# Reading a minibinder's interface with a TOBE domain-containing protein

The target is a TOBE domain-containing protein from Klebsiella pneumoniae: MFVTHDQGEALSMSDRVVVMSAGHVRQIDTPDEIYRRPQDAFVASFVGDVNIVPGRYAGRDGAAVLELGGNVLRLPADRVHADIGERLDVYMRPENIQLAPLGPRSLFSATVITHVFQGDHVDVHLDVPALGNASLFARQSGLDSLSRWPVGSLVGVSVDDEGVCAFSAAKQG

The starting design is a 65-residue minibinder: MSRKLIRRLRLPGDLSEEEVEELVEILQEGAILIDPDDEEVIELPDVDVEAYKDDDDYIIDIYER

The site includes target strands around Phe2–Thr4 and Arg16–Ser21, with neighboring loops and helices. All structures and binding effects here are computed and would need testing in the laboratory.

Each variant is compared with the current lead, initially the starting design, and its mutations carry forward only if it takes the lead. Mutated residues belong to the binder, and the partners they touch belong to the target.

## The binder's strands and helix

The starting design has no reliable pose from which to read contacts. Should a variant with Leu11 to Glu, Ile26 to Tyr, Ile34 to Glu and Glu43 to Tyr bind worse?

Yes, it is predicted to be worse. It also lacks a reliable pose, so contacts cannot explain why.

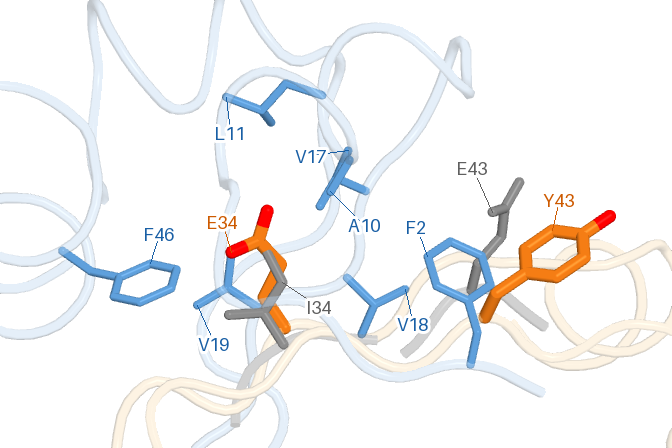
Ile34 to Glu and Glu43 to Tyr near target Phe2, Val17 and Phe46, with old side chains gray, new ones orange and target residues blue. These views use one predicted model apiece and draw its polar contacts as dashes; the discussion ignores those that don't recur across predictions.

Would Leu9 to Phe in the first strand and Pro12 to Lys in the following loop, neither with known contacts, disrupt binding?

No, predicted binding improves, and this variant becomes the current lead. Phe9 rests against target Met20, while Lys12 touches Gly23 and His24 and forms a backbone hydrogen bond with Gly23. Replacing proline frees a backbone NH, which may help, though neither mutation is tested alone.

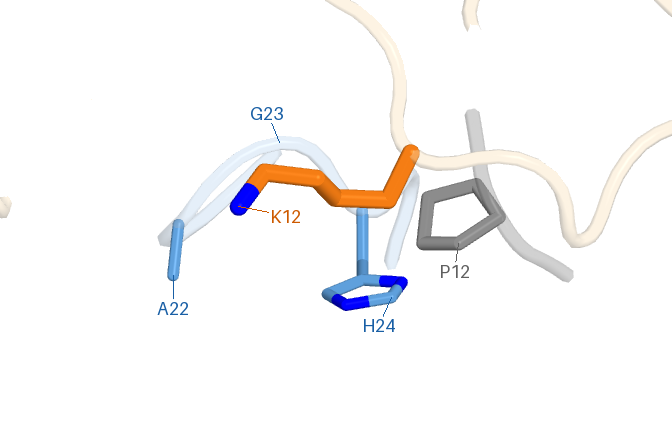
Pro12 to Lys beside target Ala22, Gly23 and His24.

In the second strand, Ile34 contacts target Val17, Val19 and Phe46 and pairs its backbone with Val18 and Met20, while Asp35 grazes Met20. Is Ile34 to Leu with Asp35 to Val worth synthesizing for tighter binding?

Probably not, as predicted binding is about the same. Both positions keep their partners, and leucine plausibly fills the hydrophobic patch much as isoleucine does.

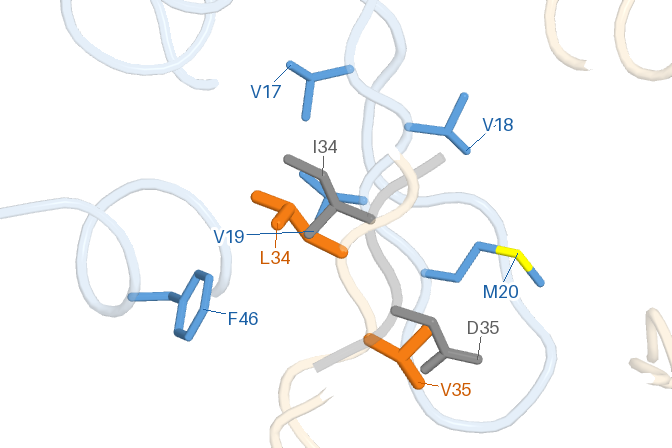
Ile34 to Leu and Asp35 to Val near target Val17, Met20 and Phe46.

Helix residue Leu23 and strand residue Leu33 both lean on target Val18, and Leu33 also meets Met20. Does Leu23 to Tyr with Leu33 to Met make a stronger binder, a weaker one, or no difference?

A weaker one is predicted, with no dependable pose. Tyrosine may be too bulky here, but either mutation could be responsible.

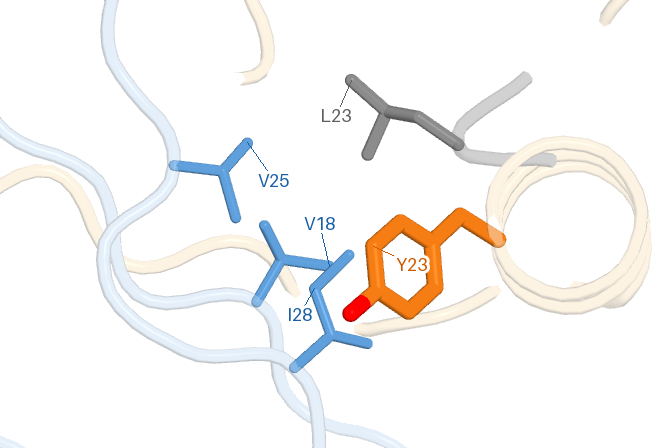
Leu23 to Tyr near target Val18, Val25 and Ile28.

Ile34 sits on its hydrophobic patch, and in the third strand Ile42 touches target Met1 while Glu43 pairs with Phe2. Is binding enhanced by Ile34 to Met, Ile42 to Phe and Glu43 to Val?

Yes, it is predicted to be, giving a new lead. Met34 additionally reaches target Gln7, Phe42 lies against Val3, and Val43 keeps the pairing while adding Ala10 and Met13. Valine favors strands and probably suits these nonpolar neighbors better than glutamate, though the gain belongs to the set.

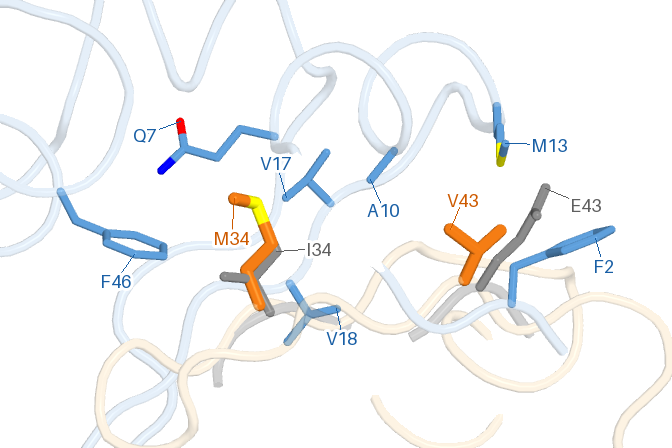
Ile34 to Met and Glu43 to Val near target Phe2, Gln7, Ala10 and Met13.

Leu23 still presses on target Val18. Should Leu23 to Val bind worse than the current lead?

Yes, weaker binding is predicted. Val23 merely brushes target Ile28, and the binder's Lys12 and Asp14 lose hold of His24. Valine is probably too short to reach Val18, and it is less comfortable in a helix.

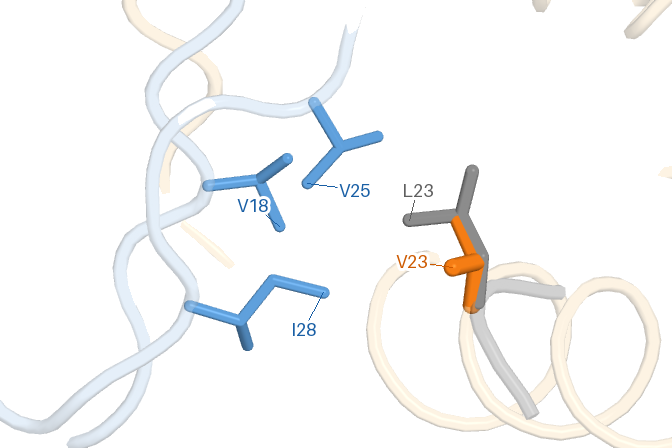
Leu23 to Val near target Val18, Val25 and Ile28.

Phe9, Leu33 and Asp35 all contact target Met20, Leu33 also covers Val18, and Leu27 skims Val18. Would Phe9 to Ile, Leu27 to Ala, Leu33 to Met and Asp35 to Pro disrupt binding?

Yes, predicted binding suffers, and the pose shifts. Ile9 keeps Met20, Ala27 has no steady partner, Met33 takes over much of Met34's role, and Pro35 meets target Ser21, Phe42 and Phe46. The strand appears to slip by one residue, perhaps because proline interrupts it.

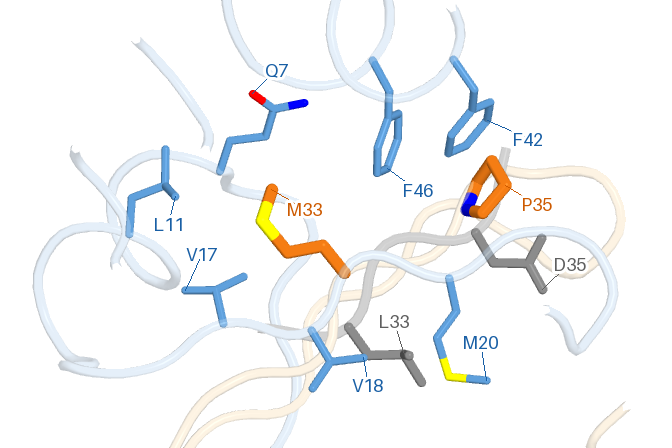
Leu33 to Met and Asp35 to Pro near target Val18, Met20 and Phe46, with the designs superimposed.

Ala31 touches target Arg16, Leu33 covers Val18 and Met20, and loop residue Glu39 grazes His5. Is Ala31 to Glu with Leu33 to His and Glu39 to Leu worth making for tighter binding?

No, it is predicted to bind far worse and has no reliable pose. Polar histidine may be a poor cover for hydrophobic residues, although its effect is not isolated.

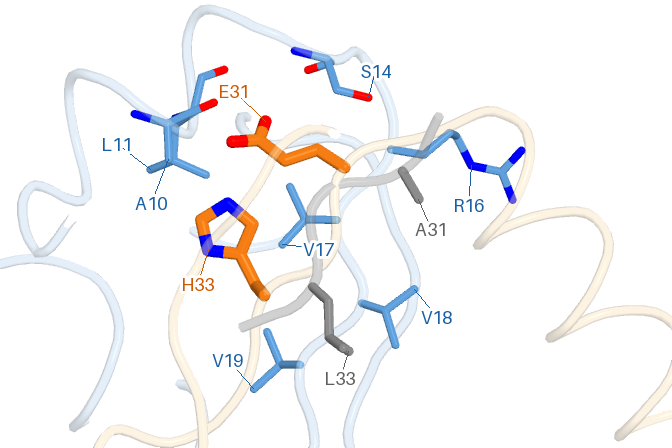
Ala31 to Glu and Leu33 to His near target Arg16 and Val18, with the designs superimposed.

## The strand edges and adjoining loops

Val41, in the third strand, pairs its backbone with target Thr4 and touches Thr4 and Ala10. Is Val41 to Ile stronger, weaker or unchanged?

Predicted binding is essentially unchanged, so the lead stays. Ile41 keeps those contacts and adds target Gln7, while binder Leu44 loses Met1. Either branched hydrophobic side chain seems to serve.

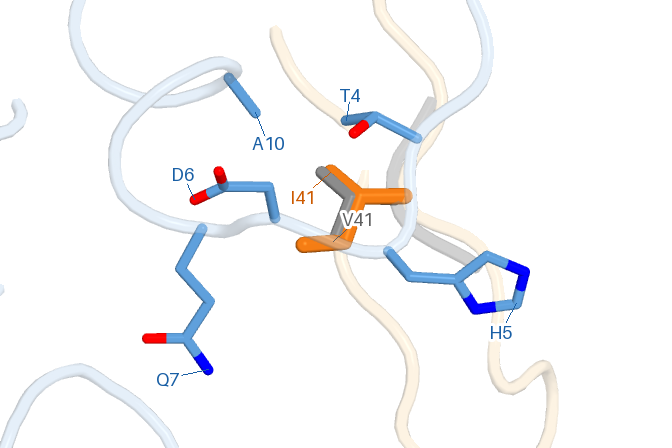
Val41 to Ile near target Thr4, Gln7 and Ala10.

Leu11, in the first strand, only lightly touches target Met20, Gly23 and Val25. Does Leu11 to Asn enhance binding?

No, predicted binding is diminished. Asn11 hydrogen-bonds to the backbone of target Gly23, but binder Lys12 loses its own bond there. The new bond apparently displaces an existing one while sacrificing a hydrophobic side chain.

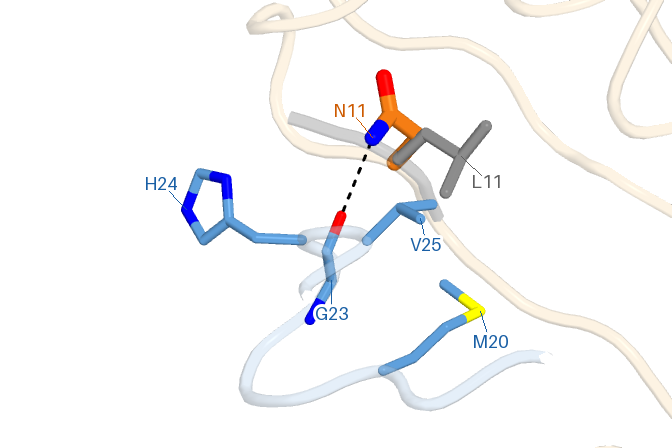
Leu11 to Asn near target Met20, Gly23 and Val25.

The backbone of loop residue Gly30 hydrogen-bonds to target Ser14. Should Gly30 to Arg bind worse than the current lead?

Yes, it is expected to. Arg30 gains a salt bridge with target Asp15 and hydrogen bonds to the Met13 and Asp15 backbones, while the Ser14 bond and binder Val43's contact with Met13 disappear. The contacts do not clearly explain the decline; the turn may need glycine's flexibility.

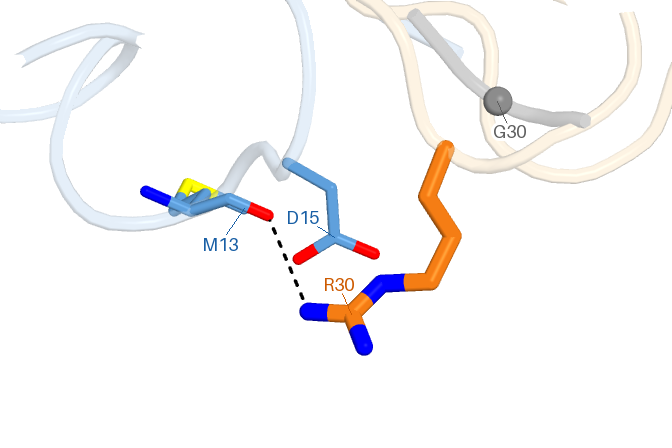
Gly30 to Arg beside target Met13 and Asp15.

Met34 lies among target Gln7, Val17, Val19 and Phe46. Would Met34 to Ser disrupt binding?

Yes, a loss is predicted. Ser34 preserves the backbone pairing with target Val18 and Met20 but packs only against Phe46. A small polar residue probably leaves empty the space that isoleucine, leucine or methionine fills.

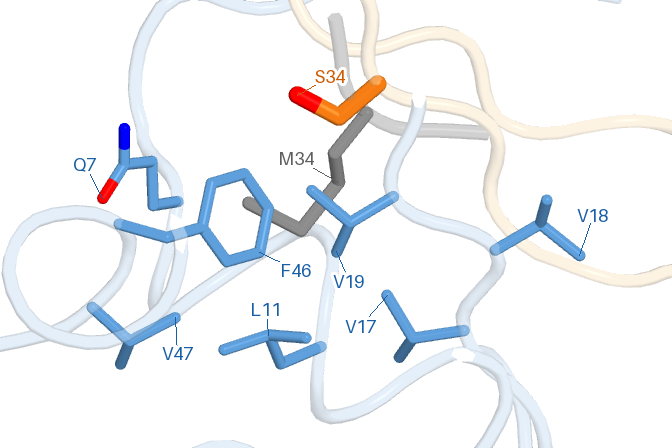
Met34 to Ser near target Gln7, Val17, Val19 and Phe46.

Pro45, just past the third strand, rests on target Met1. Is Pro45 to Thr worth synthesizing for tighter binding?

Yes, predicted binding is far better, and this becomes the current lead. Thr45 hydrogen-bonds to the Met1 backbone through both its backbone and its side chain, and binder Met34 gains target Val47. Threonine offers an NH and a hydroxyl that proline lacks, probably extending the strand pairing.

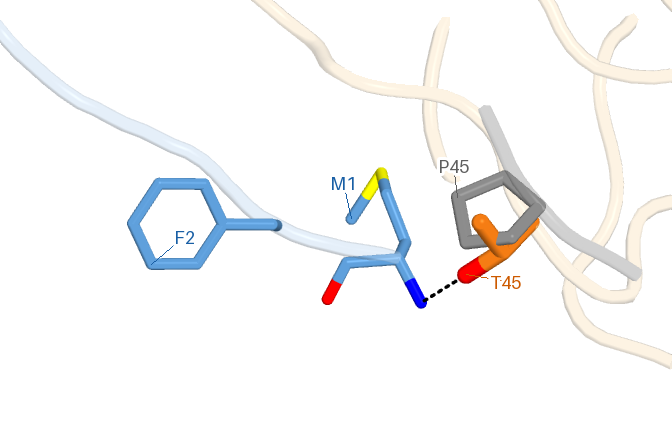
Pro45 to Thr beside target Met1 and Phe2.

Leu11 brushes target Met20, Gly23 and Val25, and helix residue Glu29 grazes Arg16. Glu40 contacts Val3, Thr4 and His5, while Val41 pairs with Thr4 and touches Ala10. Together, do Leu11 to Asn, Glu29 to Asp, Glu40 to Arg and Val41 to Thr strengthen binding, weaken it, or leave it unchanged?

They are predicted to weaken it. Asp29 has no steady contact, Arg40 retains only Val3, and Thr41 keeps valine's partners. Asn11 again bonds to Gly23 as binder Lys12 lets go, so it probably contributes, as it did alone.

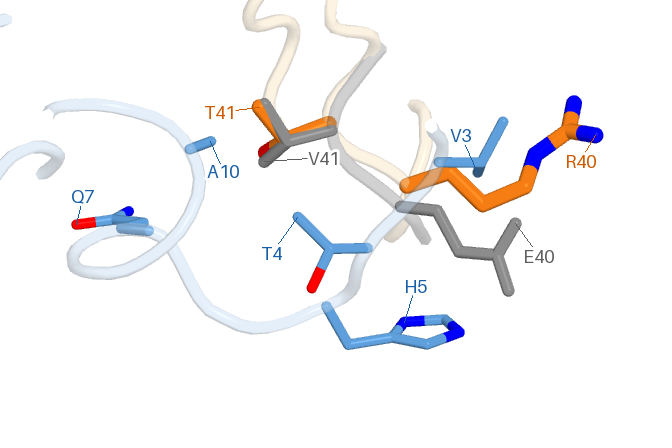
Val41 to Thr and Glu40 to Arg near target Val3, Thr4, His5 and Ala10.

## The ends of the second strand

Ile32 pairs with target Arg16 and Val18 and contacts Ala10, Leu11, Ser14 and Val17. Pro36 touches target Ser21, Phe42 and Phe46, while Arg10 skims Gly23 and Glu39 skims His5. Is binding enhanced by Arg10 to Thr, Ile32 to Thr, Pro36 to Glu and Glu39 to Asn?

Yes, the prediction improves, making this the current lead. Thr32 keeps the pairing and trades some packing for hydrogen bonds to target Ser14 and the Ala10 backbone. Glu36 bonds to Ser21 and the Met20 backbone, while Thr10 and Asn39 remain peripheral. Satisfying polar groups at both ends of the strand may explain the gain.

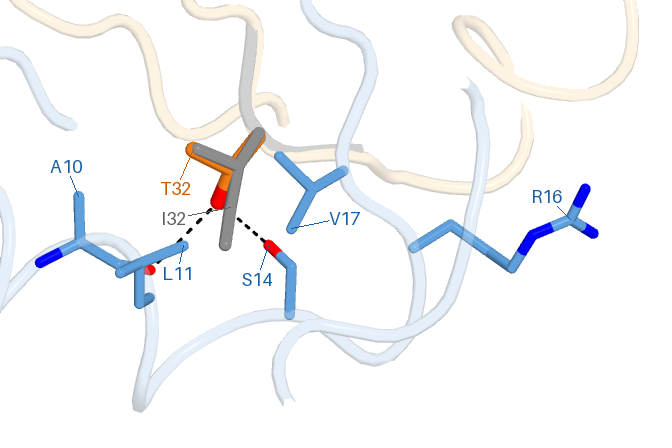
Ile32 to Thr near target Ala10, Ser14 and Arg16.

Glu36 hydrogen-bonds to target Met20 and Ser21 and touches Phe42. Should Glu36 to Pro bind worse than the current lead?

Yes, worse binding is predicted. Pro36 regains target Phe46 but loses the hydrogen bonds. This isolates a contribution from Glu36, probably through its backbone NH and carboxylate.

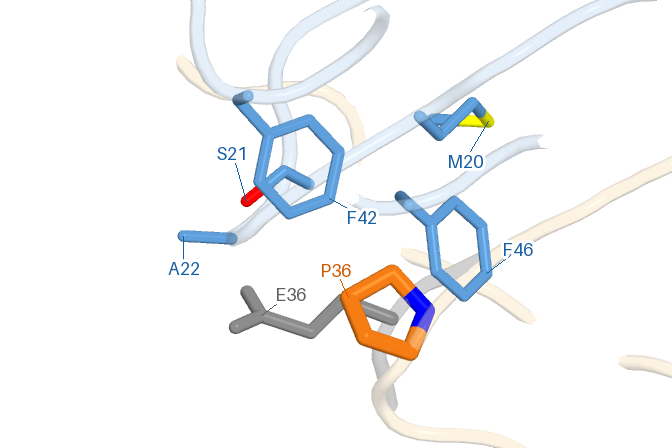
Glu36 to Pro near target Met20, Ser21, Phe42 and Phe46.

## What the target asks of a binder

The best design is the lead that retains Glu36, with a confidently modelled interface and far better predicted binding than the start: MSRKLIRRFTLKGDLSEEEVEELVEILQEGATLMDEDDNEVFVLTDVDVEAYKDDDDYIIDIYER

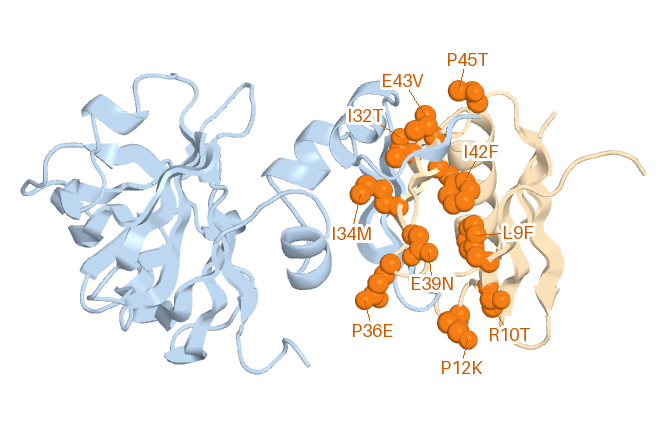
The final complex, with the target pale blue, the binder pale orange and side chains that differ from the start as orange spheres.

The predictions favor backbone pairing along both target strands: binder positions 32, 34 and 36 with Arg16, Val18 and Met20, and positions 41, 43 and 45 with Thr4, Phe2 and Met1. Thr45 and Glu36 have individual support as hydrogen-bonding replacements for proline, whereas Lys12 and Thr32 are supported only alongside other mutations.

They also favor a sizable hydrophobic residue at 34, leucine at 23, and valine or isoleucine at 41. Phe9, Leu33, Phe42 and Val43 supply further nonpolar packing, though none is tested alone.

They argue against shrinking 23 or 34, restoring proline at 36 or 45, and replacing Leu11 with asparagine or Gly30 with arginine, whose new polar contacts come with weaker predicted binding.